# Fitting a Minibinder to a LAGLIDADG Homing Endonuclease

A surface built from loops and helices poses a mixed chemical problem. A binder must cover its nonpolar side chains while replacing the water it strips from nearby charges and backbone groups. Such was the site on this target, a LAGLIDADG homing endonuclease from Bacillaceae, or possibly one domain of it.

Target sequence: MFLTYEDLSTIFSDIMGTKEFDLDYQTVSLKADLYQPKGLYIPVDSTSCDLQQAIANGAVGVVWEKGRAIPKYTPNHFPVFYTDDPARAVKEVFLAYRAKISGKKMAKKDKTNFLFLDEKLLKEFYETYDNAVIAAKFNKLIEQFREEKE

Starting minibinder, 91 residues: MSKEFKKDEKKLKKLLLEFAKAAKALDKKKFKKARKKARKQFKKVYLKHMKDGKYADFFFYTNIFIADTTKTTEKRLAALEAAEAFLKNNN

Backbone model:
Amino acid sequence: MFLTYEDLSTIFSDIMGTKEFDLDYQTVSLKADLYQPKGLYIPVDSTSCDLQQAIANGAVGVVWEKGRAIPKYTPNHFPVFYTDDPARAVKEVFLAYRAKISGKKMAKKDKTNFLFLDEKLLKEFYETYDNAVIAAKFNKLIEQFREEKE
Amino acid sequence: MSKEFKKDEKKLKKLLLEFAKAAKALDKKKFKKARKKARKQFKKVYLKHMKDGKYADFFFYTNIFIADTTKTTEKRLAALEAAEAFLKNNN
Repeated sequence: MFLTYEDLSTIFSDIMGTKEFDLDYQTVSLKADLYQPKGLYIPVDSTSCDLQQAIANGAVGVVWEKGRAIPKYTPNHFPVFYTDDPARAVKEVFLAYRAKISGKKMAKKDKTNFLFLDEKLLKEFYETYDNAVIAAKFNKLIEQFREEKE
Repeated sequence: MSKEFKKDEKKLKKLLLEFAKAAKALDKKKFKKARKKARKQFKKVYLKHMKDGKYADFFFYTNIFIADTTKTTEKRLAALEAAEAFLKNNN
């Protein structure tokens, strides 16, 4: 069971591109330079944002910060999910997906792969039910990601 | 459609079909090699031609095709048939 366009449409109210409710997302990436097959790209750092590279690496949708012009080369069918806060959006997408698959036993290959979570972090994030604790973990993760680019 | 894009697209479609055949045959070694070639050619064609907006939908659906061919054994045959139809209908 993968993260879908339909799932994202419940999180984001300002959406452009195709209305492909059955489009599933096999990966979620914060980096443009990673292989992200059938991926949702979430650029959380404006200085490293590269939608062209993300699409070259397999992205088929993007979470985009409001107020920024999206590149003219964006495919007509390409889903764009607008947000005021990309870092918050990462958490919202993960928590919505975790809730969706809660109590279901599935093989790893049948789940959306959050590429910024290694196996240890993924287990911790799936087993942490305290919202304040998981939010703090996401904040720390995003700050580490932003600092590595400086 | 430019003559240069037609040449690049023809090579990419050939590699995508070889990738699909290797996936259907369940040959892990050939599958991994064909996937790598198809991905490399896709990146080259996309980065070279992406400024021309009329190819944008081709690139979007090609990314879906590459991923769907790799991820689901149950739907692999249906994905291959849809992919072959997609590749034929775009030229």

None of these binders was made or assayed; all structures and binding effects were computed. Each design was derived from the best one so far, called the template, and compared with it. Replacements always refer to the binder and were carried forward only where stated.

## 1. Arg39 to Leu and Asn63 to Glu

Versus the template, Arg39 to Leu with Asn63 to Glu was predicted to bind far worse. Arg39, in the binder's second helix, had rested against target Tyr35. Asn63, in the third, had touched target Gly58 and hydrogen-bonded to the target backbone at Ile55 and Ala59. The variant could not be placed reliably, and the paired replacements could not be judged separately.

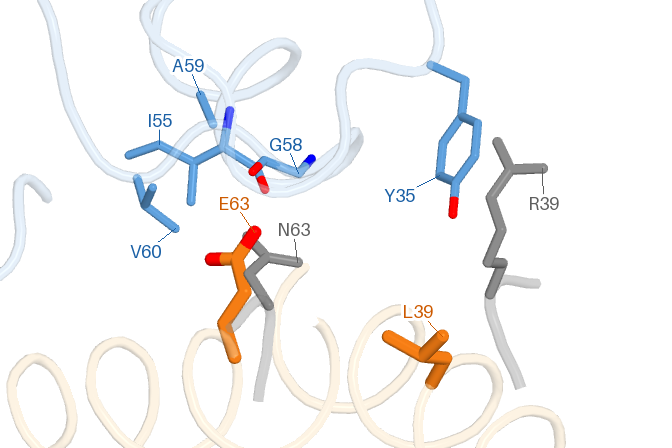
Arg39 to Leu and Asn63 to Glu near target Tyr35, Ile55, Gly58 and Ala59, with old side chains gray, new ones orange and target residues blue. Here and below, any dashes link polar atoms that lie close in one sampled model; only those that persist from model to model count as bonds in the text.

## 2. Lys51 to Trp

Lys51 to Trp was evaluated next, and the result was a far looser predicted binder than the template. Both side chains only grazed target Tyr73 from a binder loop, so the large indole added no real packing. Elsewhere, binder Asp68 lost its salt bridge to target Lys38, a possible indirect cause.

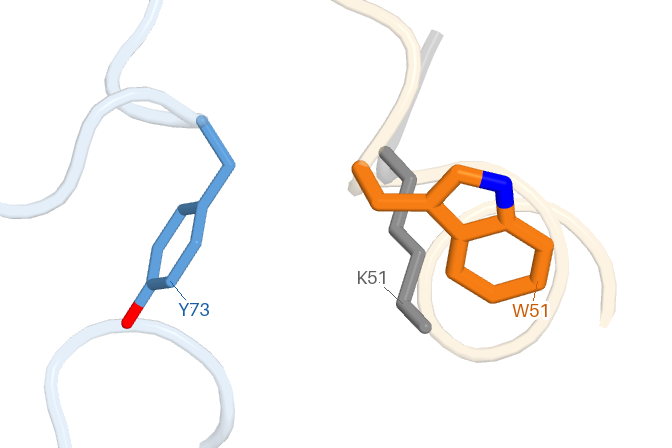
Lys51 to Trp beside target Tyr73.

## 3. Asn63 to Asp

According to the prediction, the Asn63 to Asp variant bound far worse than the template. No dependable binding arrangement emerged. Aspartate has nearly the shape of asparagine, but it is charged and its side chain cannot donate hydrogen bonds. The target backbone at Ile55 and Ala59 therefore probably needed a neutral donor.

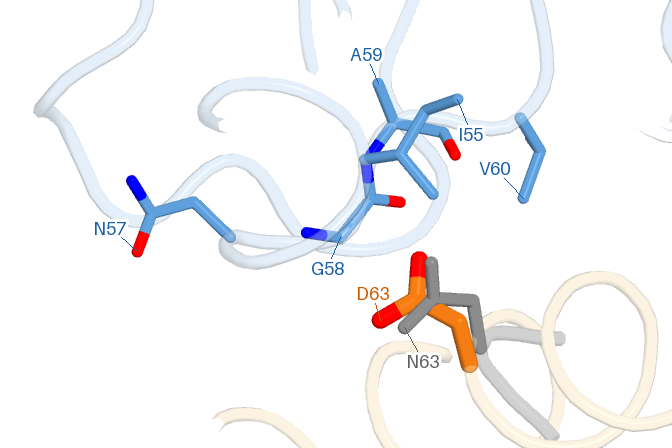
Asn63 to Asp, overlaid on the template's pose, near target Ile55, Gly58 and Ala59.

## 4. Tyr46 to Phe

For Tyr46 to Phe, predicted affinity was lower than the template's. Either ring, projecting from the second helix, lay against target Gln52, Ile55 and Ala56. However, binder Phe42 lost contact with target Ala56, and binder Met50 traded target Gln52 for Pro75. A new hydrogen bond from binder Thr69 to target Gln26 did not compensate. The hydroxyl may have helped to seat the helix.

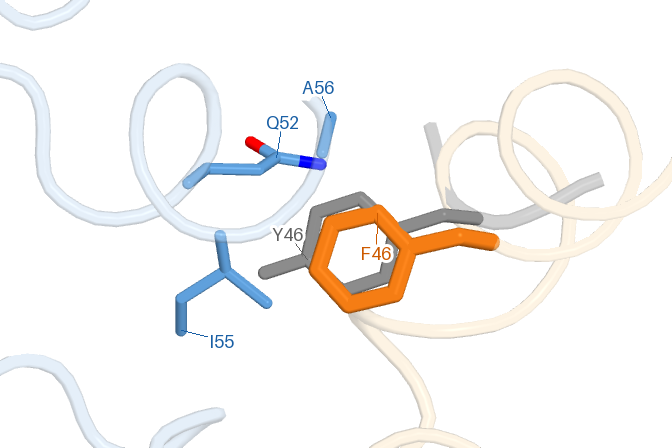
Tyr46 to Phe with target Gln52, Ile55 and Ala56.

## 5. Lys43 to Ser

Against the template, Lys43 to Ser was computed to bind much more weakly. From the second helix, lysine had covered target Ala56 and hydrogen-bonded to target Asn57. Serine bonded only to the backbone of that alanine, and was presumably too short to supply both packing and a polar contact.

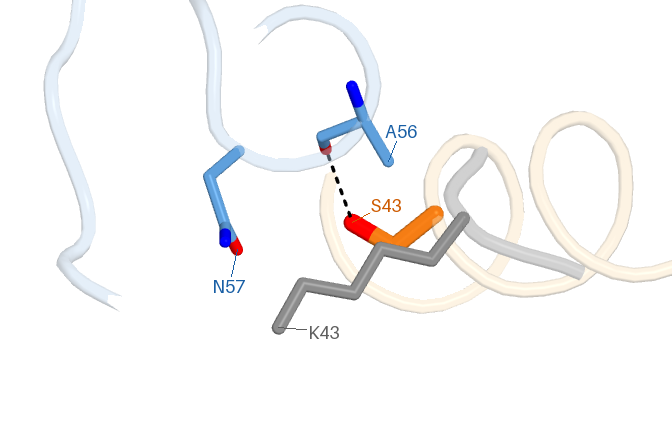
Lys43 to Ser with target Ala56 and Asn57.

## 6. Phe42 to Val

Evaluating Phe42 to Val gave a much looser modelled binder than the template. The ring had reached from the second helix to target Ala56, whereas valine made no lasting contact and the binder shifted on the target. The ring's bulk may have braced the helix.

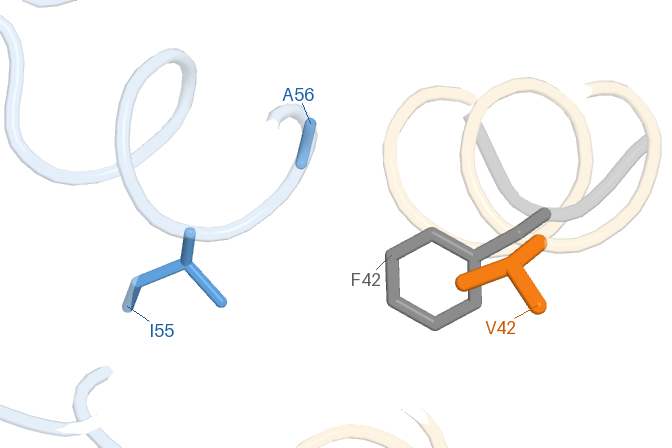
Phe42 to Val near target Ile55 and Ala56.

## 7. Arg39 to Phe and Asn63 to Thr

In the prediction, the variant combining Arg39 to Phe and Asn63 to Thr bound far worse than the template. The old residues had engaged target Tyr35 and the target backbone, but the variant gave no trustworthy complex. Short, branched threonine may have lacked the amide's reach, although the new phenylalanine could also have contributed.

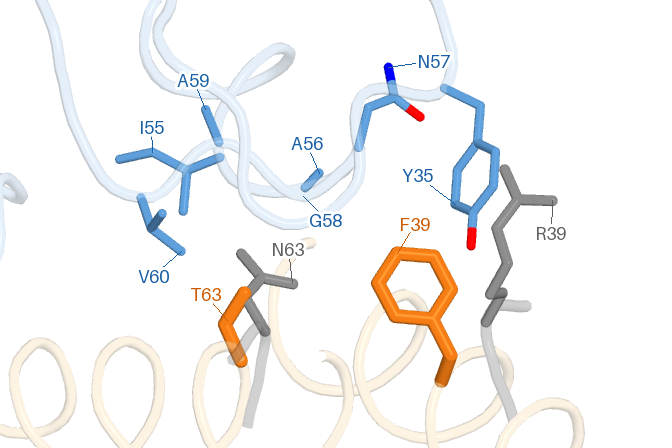
Arg39 to Phe and Asn63 to Thr near target Tyr35, Ile55, Gly58 and Ala59.

## 8. Leu47 to Phe

For Leu47 to Phe, expected affinity was higher than the template's. This second-helix position lay against target Ala56 before and after, and later models also showed the ring touching target Gln52. A broad aromatic face plausibly covered the target helix more fully. Phe47 was carried forward.

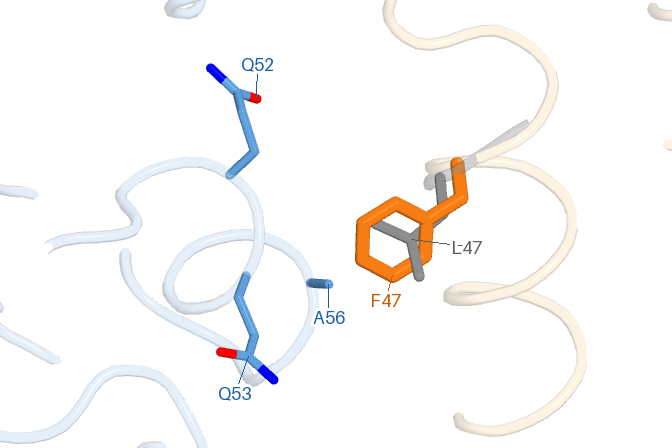
Leu47 to Phe near target Gln52, Gln53 and Ala56.

## 9. Gly53 to Pro

Versus the template, Gly53 to Pro was predicted to bind better. Neither residue made sustained contact with the target, and binder Phe60 and Tyr61 lost their packing against target Pro75 and His77, respectively. The contacts thus did not explain the gain. Proline restricts the backbone and may have steadied the start of the third helix. Pro53 joined the template.

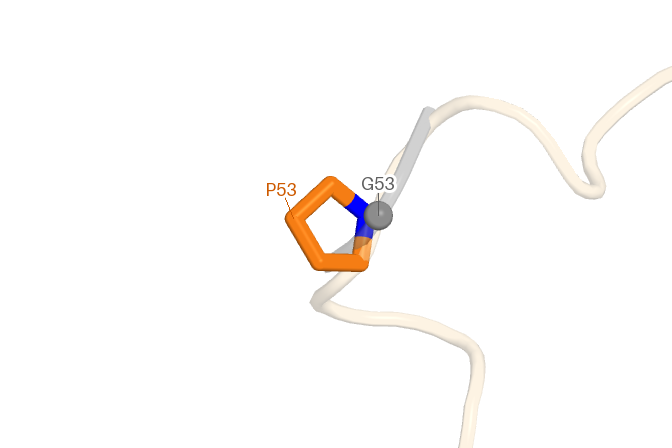
Gly53 to Pro, with no target residue near enough to draw.

## 10. Ile64 to Val

Ile64 to Val came next, and yielded a far looser predicted binder than the template. In the third helix, isoleucine had touched target Leu23 and Lys38; valine, one carbon smaller, met target Phe21, Leu23 and Val60. Binder Phe60 regained target Pro75, but binder Phe47 lost target Gln52, and binder Lys71 lost target Gln26 and Lys109. The smaller side chain apparently altered the fit across the interface.

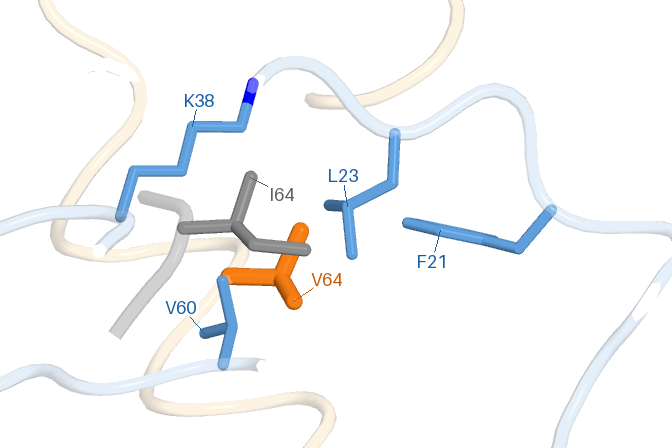
Ile64 to Val among target Phe21, Leu23, Lys38 and Val60.

## 11. Lys71 to Tyr

According to the model, the Lys71 to Tyr variant bound worse than the template. Tyrosine kept this third-helix position's contacts with target Phe2 and Gln26, but not its hydrogen bond to the backbone of target Lys109. Lysine's flexible chain probably positioned a donor where the rigid ring could not.

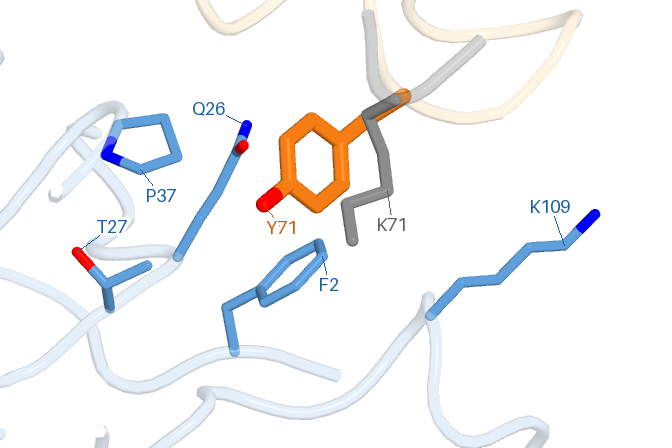
Lys71 to Tyr near target Phe2, Gln26 and Lys109.

## 12. Tyr61 to Ala and Thr72 to Ile

With Tyr61 to Ala and Thr72 to Ile together, computed affinity was higher than the template's. Alanine gave up the tyrosine's hydrogen bond to target Glu20, and position 72 held no persistent target contact in either form. The contacts offered no explanation, though both new residues suit a helix better than their predecessors. Neither could be credited alone, and both entered the template.

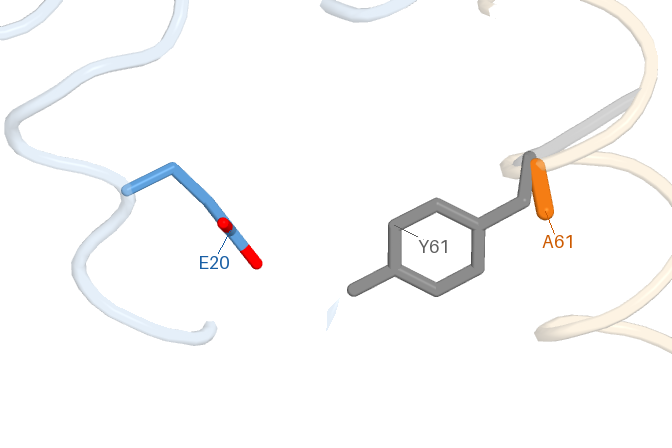
Tyr61 to Ala near target Glu20.

## 13. Tyr46 to Arg and Ile64 to Met

Relative to the template, Tyr46 to Arg with Ile64 to Met was expected to bind far worse. Tyr46 had covered target Gln52, Ile55 and Ala56, by now also hydrogen-bonding to that glutamine, while Ile64 had leaned on target Lys38. The variant's placement was uncertain. A charge on a largely nonpolar patch, the loss of isoleucine's branched shape, or both could have been responsible.

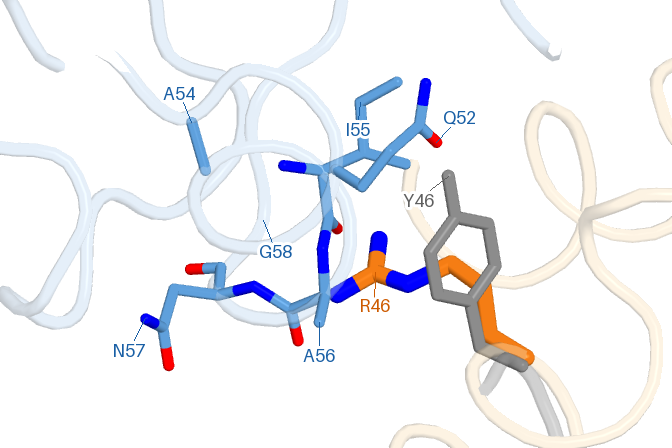
Tyr46 to Arg, overlaid on the template's pose, near target Gln52, Ile55 and Ala56.

## 14. Asp68 to Gln

When Asp68 to Gln was evaluated, it gave a much looser predicted binder than the template. From the third helix, aspartate had formed a salt bridge with target Lys38 and a hydrogen bond with target Gln26, despite lying near target Asp24. Neutral glutamine produced no reliable complex, suggesting that those attractions had outweighed the repulsion between the aspartates.

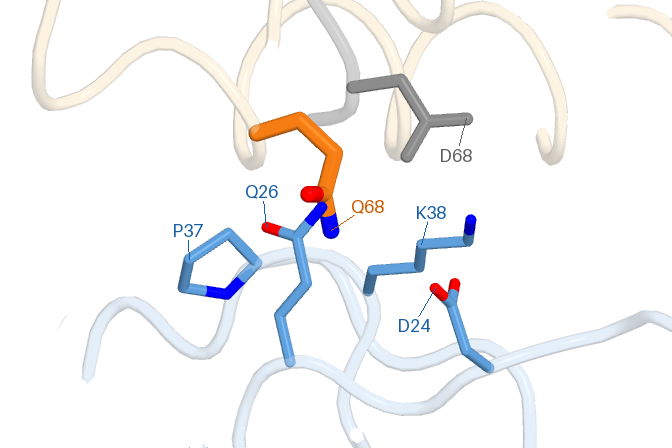
Asp68 to Gln, overlaid on the template's pose, near target Asp24, Gln26 and Lys38.

## 15. Met50 to Tyr

As predicted computationally, the Met50 to Tyr variant bound far worse than the template. This loop residue retained contact with target Gln52 and added target Tyr73. Meanwhile, binder Lys51 lost that tyrosine, binder Tyr46 lost its hydrogen bond to target Gln52, and binder Lys71 left target Phe2. The ring may have gained its contact by displacing its neighbors.

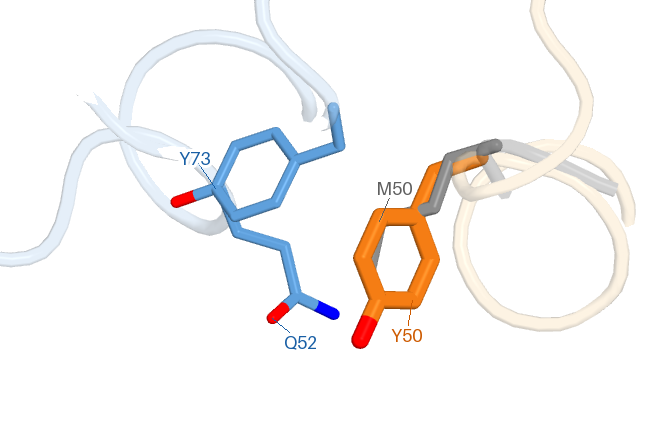
Met50 to Tyr with target Gln52 and Tyr73.

## 16. Met50 to Asn

For Met50 to Asn, predicted affinity was far lower than the template's. Asparagine still touched target Gln52 and added a hydrogen bond to it, but binder Tyr46 again lost its own, and binder Lys51 again left target Tyr73. Since a larger and a smaller residue behaved alike, methionine's flexibility and nonpolar tip probably mattered more than size alone.

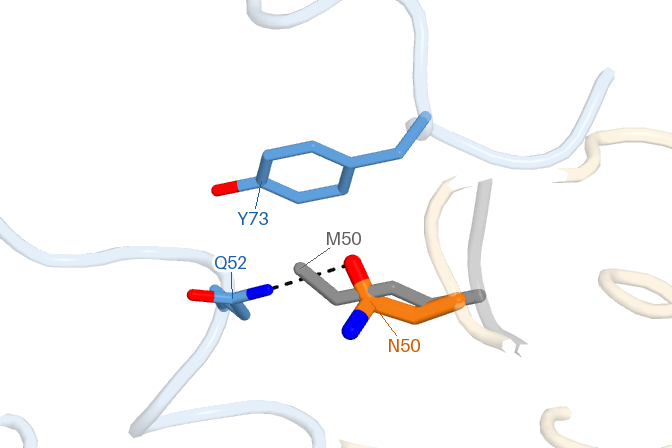
Met50 to Asn with target Gln52 and Tyr73.

## 17. Ala56 to Glu and Asp68 to Lys

Versus the template, Ala56 to Glu with Asp68 to Lys was predicted to bind far worse. No credible binding geometry was found. Binder Ala56 had sat against target Pro75, an unlikely partner for a carboxylate, while lysine at position 68 would face target Lys38 with a like charge in place of a salt bridge. Either replacement could have caused the loss.

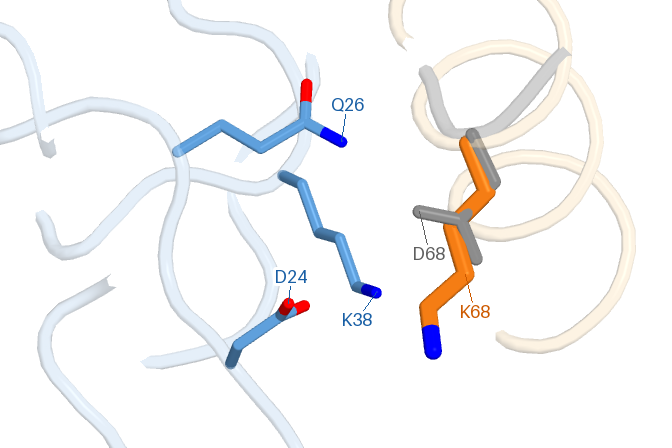
Asp68 to Lys, overlaid on the template's pose, near target Asp24, Gln26 and Lys38.

## What the predictions favored

Design 12 was the best overall and was predicted to bind far better than the starting minibinder, in a confidently modelled complex. It carried Leu47 to Phe, Gly53 to Pro, Tyr61 to Ala and Thr72 to Ile.

Final sequence: MSKEFKKDEKKLKKLLLEFAKAAKALDKKKFKKARKKARKQFKKVYFKHMKDPKYADFFFATNIFIADTTKITEKRLAALEAAEAFLKNNN

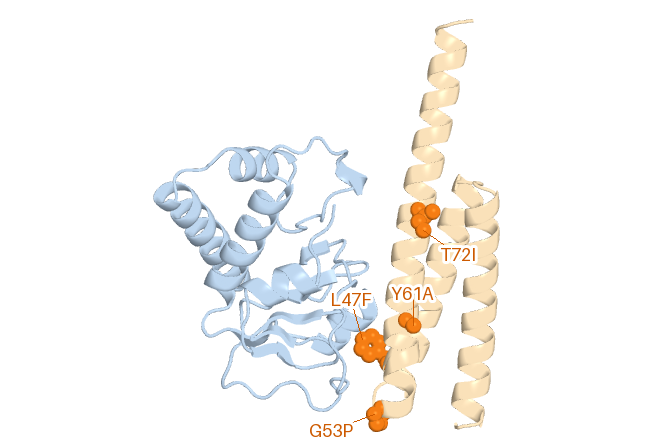
The final complex, with the target pale blue, the binder pale orange and side chains that differ from the start as orange spheres.

Against the target helix spanning Gln52 to Asn57, the predictions favored broad aromatic coverage by binder Phe42, Tyr46 and Phe47, with the tyrosine's hydroxyl retained. These were flanked by a long hydrogen-bond donor at binder position 43 and a flexible, nonpolar methionine at 50.

Along the binder's third helix, they favored a neutral amide at 63 for the target backbone, isoleucine at 64 and a carboxylate at 68 for target Lys38, and lysine at 71 for the backbone of target Lys109. Binder Phe60 covered target Val60, Phe78 and Pro79, although it was never varied. Away from direct contact, proline at 53 and the pair Ala61 and Ile72 were preferred in the binder.

The predictions argued against shortening the packing side chains, charging the amide at 63, removing the charge at 68, and adding a contact at the expense of those that neighboring residues already made.